# Mutations at the interface between a nanobody and a salivary secreted peptide

Target, the salivary secreted peptide of Stomoxys calcitrans: MRSLLFFAMMATLATVALSRSGFWGHRESGDTLIYSKDIQVSAKTDKIVTKKVSYDPWFSRPRITAVVVTDNFKDSYGAEPTLLRGGVGQKYVNILLTGQMSKGIDSTVKIYGKK

Starting nanobody, numbered sequentially: EVQLVESGGGLVQAGDSLRLSCTASGRSLSGYLVAWFRQAPGKEREFVSVIALIGGVTDYADSVRGRFSISADSAKNTVYLQMNSLKPEDTAVYYCAVARPSSFMNAPLPANYAHWGQGTQVTVSS

All structures, and every judgment that a mutation strengthened, weakened or maintained binding, were computed rather than measured.

## CDR2 and CDR3 against the target's strands

The first candidate, G55H in CDR2, was predicted to destabilize the complex greatly, so the starting design remained the baseline. G55 had only grazed target T50, and the mutant could not be placed reliably. The loop may have needed glycine's small size or backbone freedom.

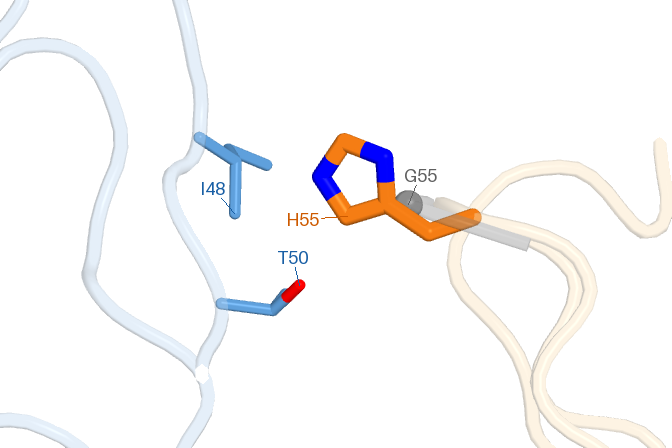
G55H near target I48 and T50, with the old side chain in gray, the new one in orange and target residues in blue. Only one of the repeated predictions is pictured each time, with dashes for its possible hydrogen bonds; the text counts only contacts that most of the models share.

D59N/S102W/M105K gave a large predicted loss and was discarded. Binder D59 had formed a salt bridge with target K52 and a hydrogen bond with N94. Binder S102 and M105 had made backbone hydrogen bonds with target T82 and L83, respectively. With no dependable model of the mutant, the effects of removing a charge, adding bulk and introducing a lysine could not be separated.

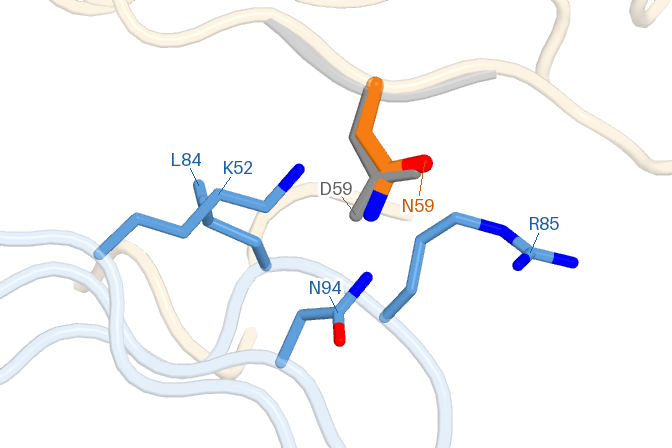
D59N, overlaid on the baseline pose, with target K52, L84, R85 and N94.

With S102I, predicted affinity fell sharply, and serine was retained. No trustworthy binding geometry emerged. Because S102 had bonded to target T82 through the backbone, a branched side chain may have obstructed the close approach of the chains.

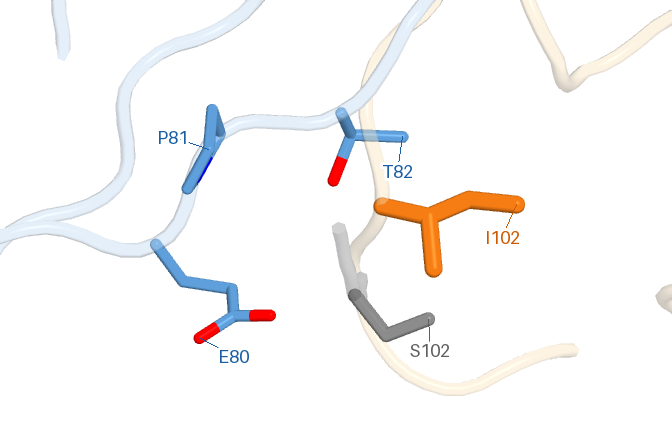
S102I, overlaid on the baseline pose, with target E80, P81 and T82.

N106P was computed to be unfavorable and was dropped. N106 had only brushed target L83 and G86, and the mutant's placement was uncertain. Proline lacks an amide hydrogen and restricts the backbone, which could have disturbed the bonds from neighboring M105 and A107 to target L83.

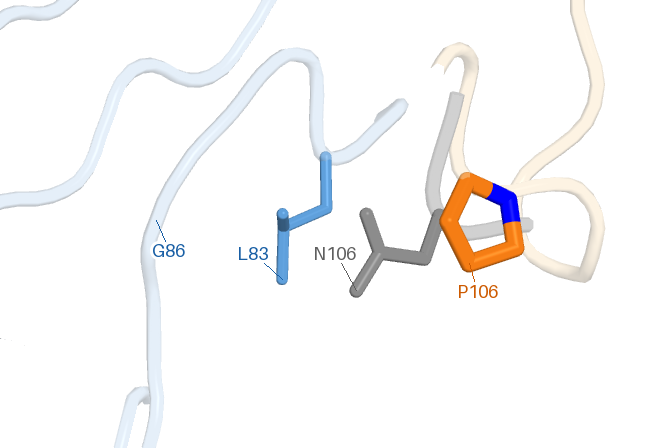
N106P beside target L83 and G86.

F104G was predicted to stabilize the complex and became the baseline. The phenylalanine had made no lasting contact, whereas the glycine backbone hydrogen-bonded to target W24. Binder M105 also bonded to W24, and binder S103 to target S21, while backbone bonds to target P81, T82 and R85 were lost. Glycine probably let CDR3 settle differently against the tryptophan.

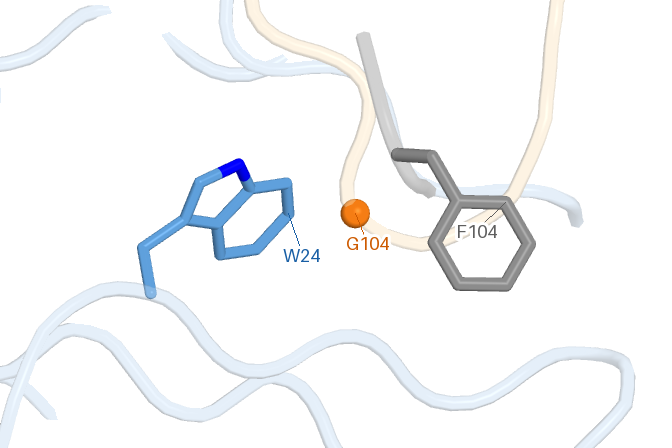
F104G beside target W24.

D59L was expected to reduce affinity substantially and was rejected. In this baseline the aspartate formed salt bridges with target K52 and R85 and a hydrogen bond with N94. Leucine, although similar in size, can supply none of these, which may explain why no convincing pose was found.

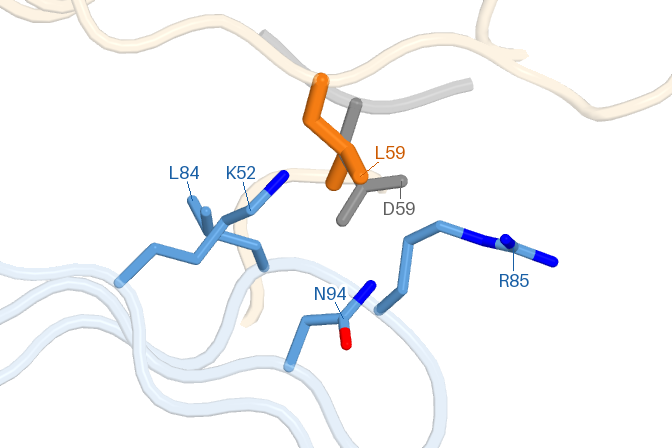
D59L among target K52, L84, R85 and N94.

## CDR3 along target residues 80 to 86

N106T brought a predicted gain and was carried forward. Threonine kept the asparagine's packing against target L83 and added a hydrogen bond to W24, while binder G104 gained a main-chain bond with target P81. The short hydroxyl-bearing side chain apparently helped the loop engage both target strands.

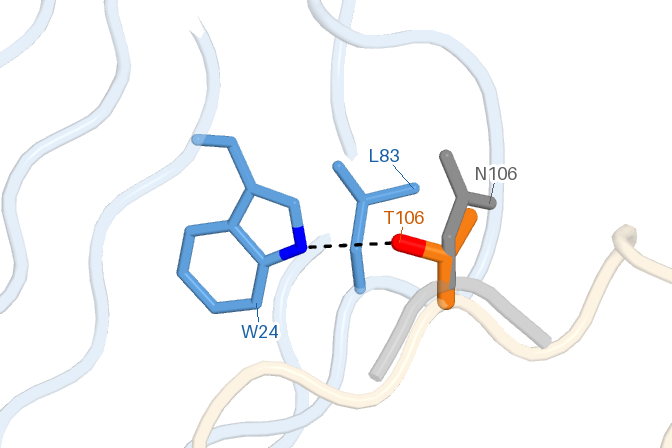
N106T with target W24 and L83.

With P108Y, predicted affinity rose, and the mutation joined the baseline. Proline had rested against target L84 alone. Tyrosine lay along target L83, L84, R85 and G86 and hydrogen-bonded to the G86 backbone. This broader coverage plausibly outweighed the lost packing between binder T106 and target L83.

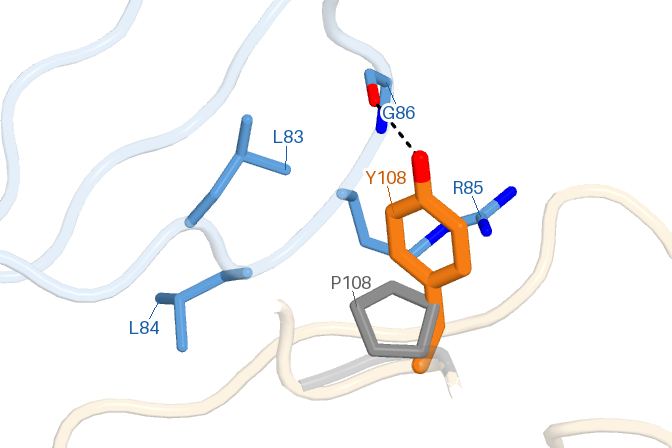
P108Y with target L83, L84, R85 and G86.

S103Q was predicted to destabilize the complex and was not kept. Serine had bonded to the backbone of target R20, while the longer glutamine reached those of V16, S19 and S21. However, binder G104 lost its main-chain bond with target P81. The added reach may have come at the expense of the loop's fit.

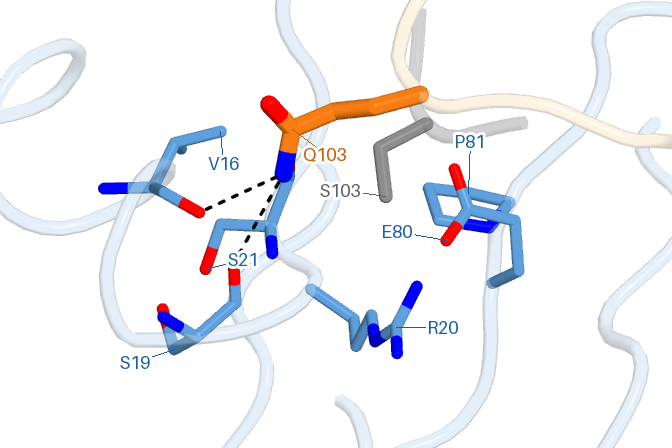
S103Q with target V16, S19, R20, S21, E80 and P81.

N112F left predicted affinity essentially unchanged, and the baseline stood. Neither side chain held a persistent contact with the target, consistent with a peripheral position in CDR3.

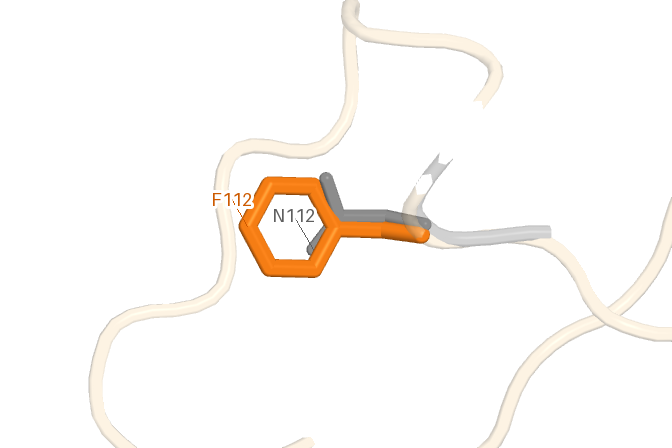
N112F, with no target residue near enough to be drawn.

L33F/G55E/Y108E was computed to be unfavorable and was set aside. In CDR1, F33 packed against target T82, L84 and L96, where leucine had made little contact, and binder E55 leaned on target T50. Binder E108 exchanged the tyrosine's broad packing for a salt bridge with target R85 and a main-chain bond with L84. Elsewhere, contacts with target K52, R20 and P81 disappeared. Those losses may have dominated, but no single mutation could be blamed.

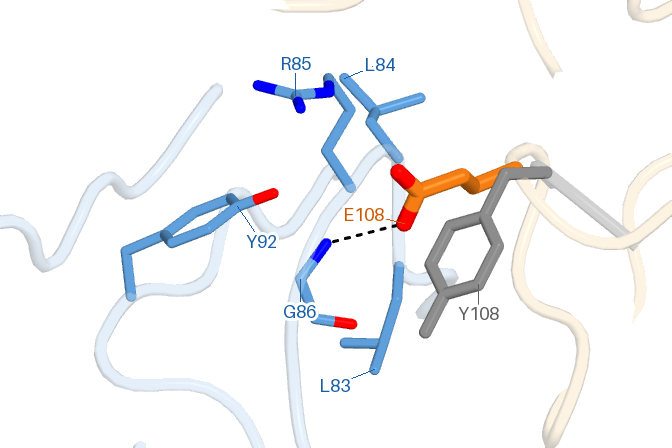
Y108E with target L83, L84, R85, G86 and Y92.

A111S was computed to be neutral and was not adopted. Neither alanine nor serine engaged the target steadily, so the added hydroxyl had no evident partner.

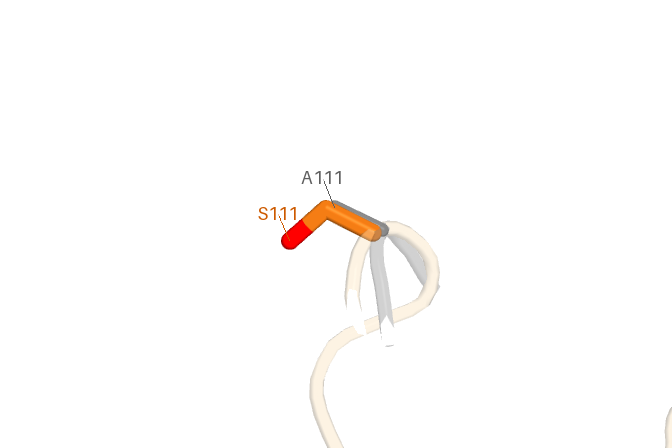
A111S, with no target residue within drawing distance.

G104R produced a predicted loss, so glycine stayed. Arginine made no stable contact and gave up the glycine's backbone bonds to target W24 and P81, while binder T106 also lost its bond to W24. Binder S102 and S103 regained the backbone bonds they had made alongside F104, suggesting that either large residue pushed the loop toward the same less favorable arrangement.

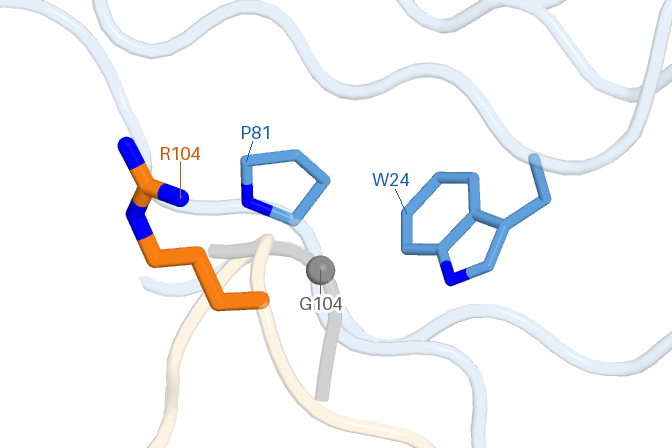
G104R with target W24 and P81.

## The face around target L96 and the adjoining strands

A52Y/V57I/N112F was expected to enhance affinity and became the baseline. In CDR2, A52 had scarcely reached target L96, whereas tyrosine covered T50, L96 and T98. Binder I57 kept the valine's contacts with target K52 and L96, and binder F112 still had no steady partner. The aromatic ring lying across the strands was the likeliest contributor, although it was never tested alone.

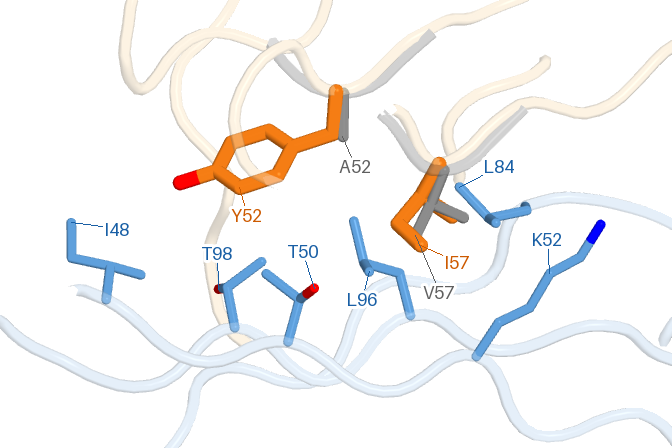
V57I and A52Y with target I48, T50, K52, L84, L96 and T98.

For L33Q/S102H/S103Y, predicted affinity dropped steeply, and the candidate was abandoned. Binder L33 and S102 had touched the target only lightly, but S103 had hydrogen-bonded to target R20 and E80 and packed against P81. The mutant had no reliable pose. Two adjacent rings may have crowded CDR3, though a cost from the polar Q33 could not be excluded.

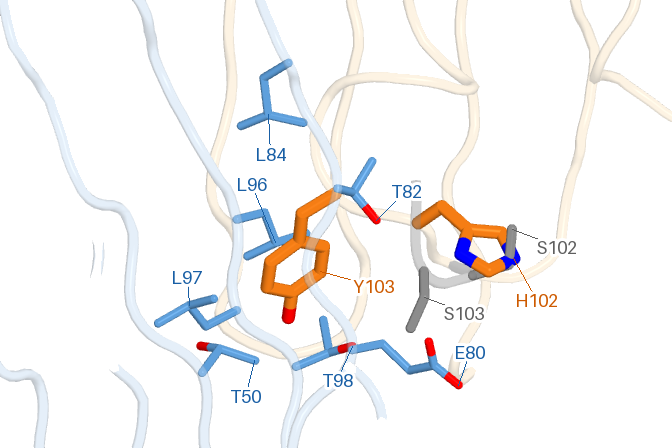
S103Y and S102H, overlaid on the baseline pose, with target residues including E80, T82, L96 and T98.

S28T/L53P/S103N/Y108A was computed to be favorable, and all four mutations were kept. Binder positions 28 and 53 had no sustained target contact before or after. N103 retained the backbone bond to target E80, bonded to the backbones of S21 and P81, and packed against W24. Binder A108 surrendered much of the tyrosine's coverage but still touched target R85 and paired with the L84 backbone. Binder L33 also settled against target T82 and L96, although some other contacts lapsed, including the bond from binder G104 to target P81. The new backbone pairing may have compensated for the missing ring, but individual contributions were unresolved.

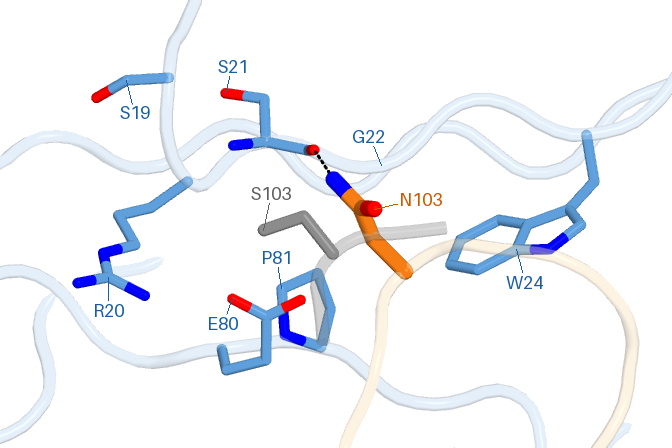
S103N with target residues including S21, W24, E80 and P81.

T106V made no appreciable difference to predicted affinity, and threonine was retained. By now T106 hydrogen-bonded to the backbones of target L83 and L84 rather than to W24. Valine lost those bonds but packed against target L83 and R85, suggesting that a compact branched shape could suffice here without the hydroxyl.

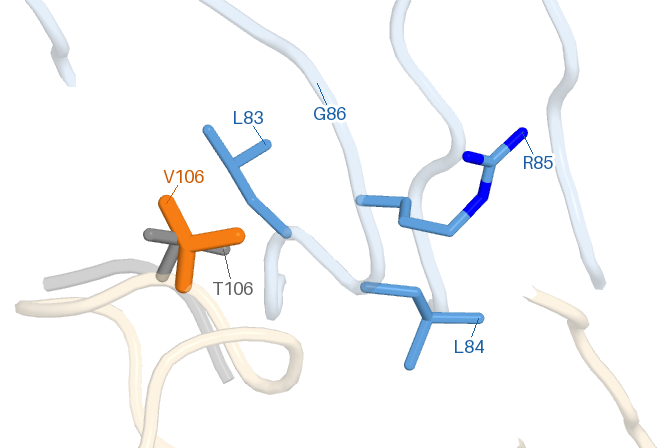
T106V with target L83, L84, R85 and G86.

## The interface as a whole

The best design carried S28T/A52Y/L53P/V57I/S103N/F104G/N106T/P108A/N112F. Its interface was modelled with confidence, and its predicted gain over the starting nanobody was large.

Final sequence: EVQLVESGGGLVQAGDSLRLSCTASGRTLSGYLVAWFRQAPGKEREFVSVIYPIGGITDYADSVRGRFSISADSAKNTVYLQMNSLKPEDTAVYYCAVARPSNGMTAALPAFYAHWGQGTQVTVSS

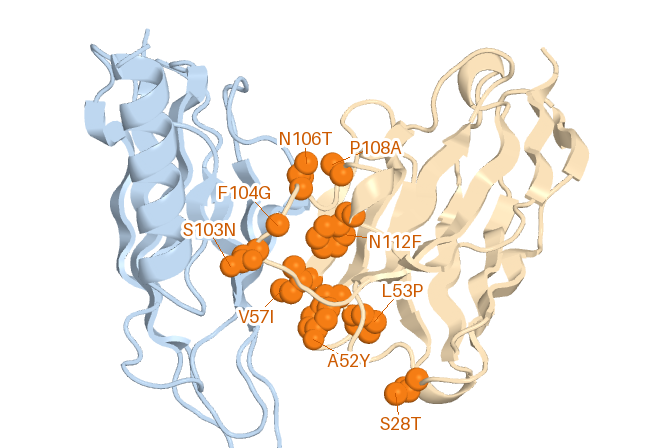
The final complex, with the target in pale blue, the binder in pale orange and side chains that differ from the start as orange spheres.

The predictions favored a CDR3 whose backbone bonded along target E80 to L84 and reached W24. In the binder, this went with serine at 102, a short polar residue at 103, glycine at 104, threonine or valine at 106, and alanine at 107. Position 108 accommodated either tyrosine for packing or, alongside other mutations, alanine with backbone pairing.

Beyond CDR3, the favored binder offered D59 to target R85 and N94, with framework F47 and D62 also engaging R85. It covered the surface around target L96 with aromatic or aliphatic side chains at 33, 52 and 57.

The predictions argued against replacing the binder's D59 with a hydrophobic residue, enlarging positions 55, 102 or 104, placing a long side chain at 103, or introducing proline at 106. Extra side-chain contacts did not by themselves ensure a predicted gain, and appeared to matter less than the fit of the CDR3 backbone against the target.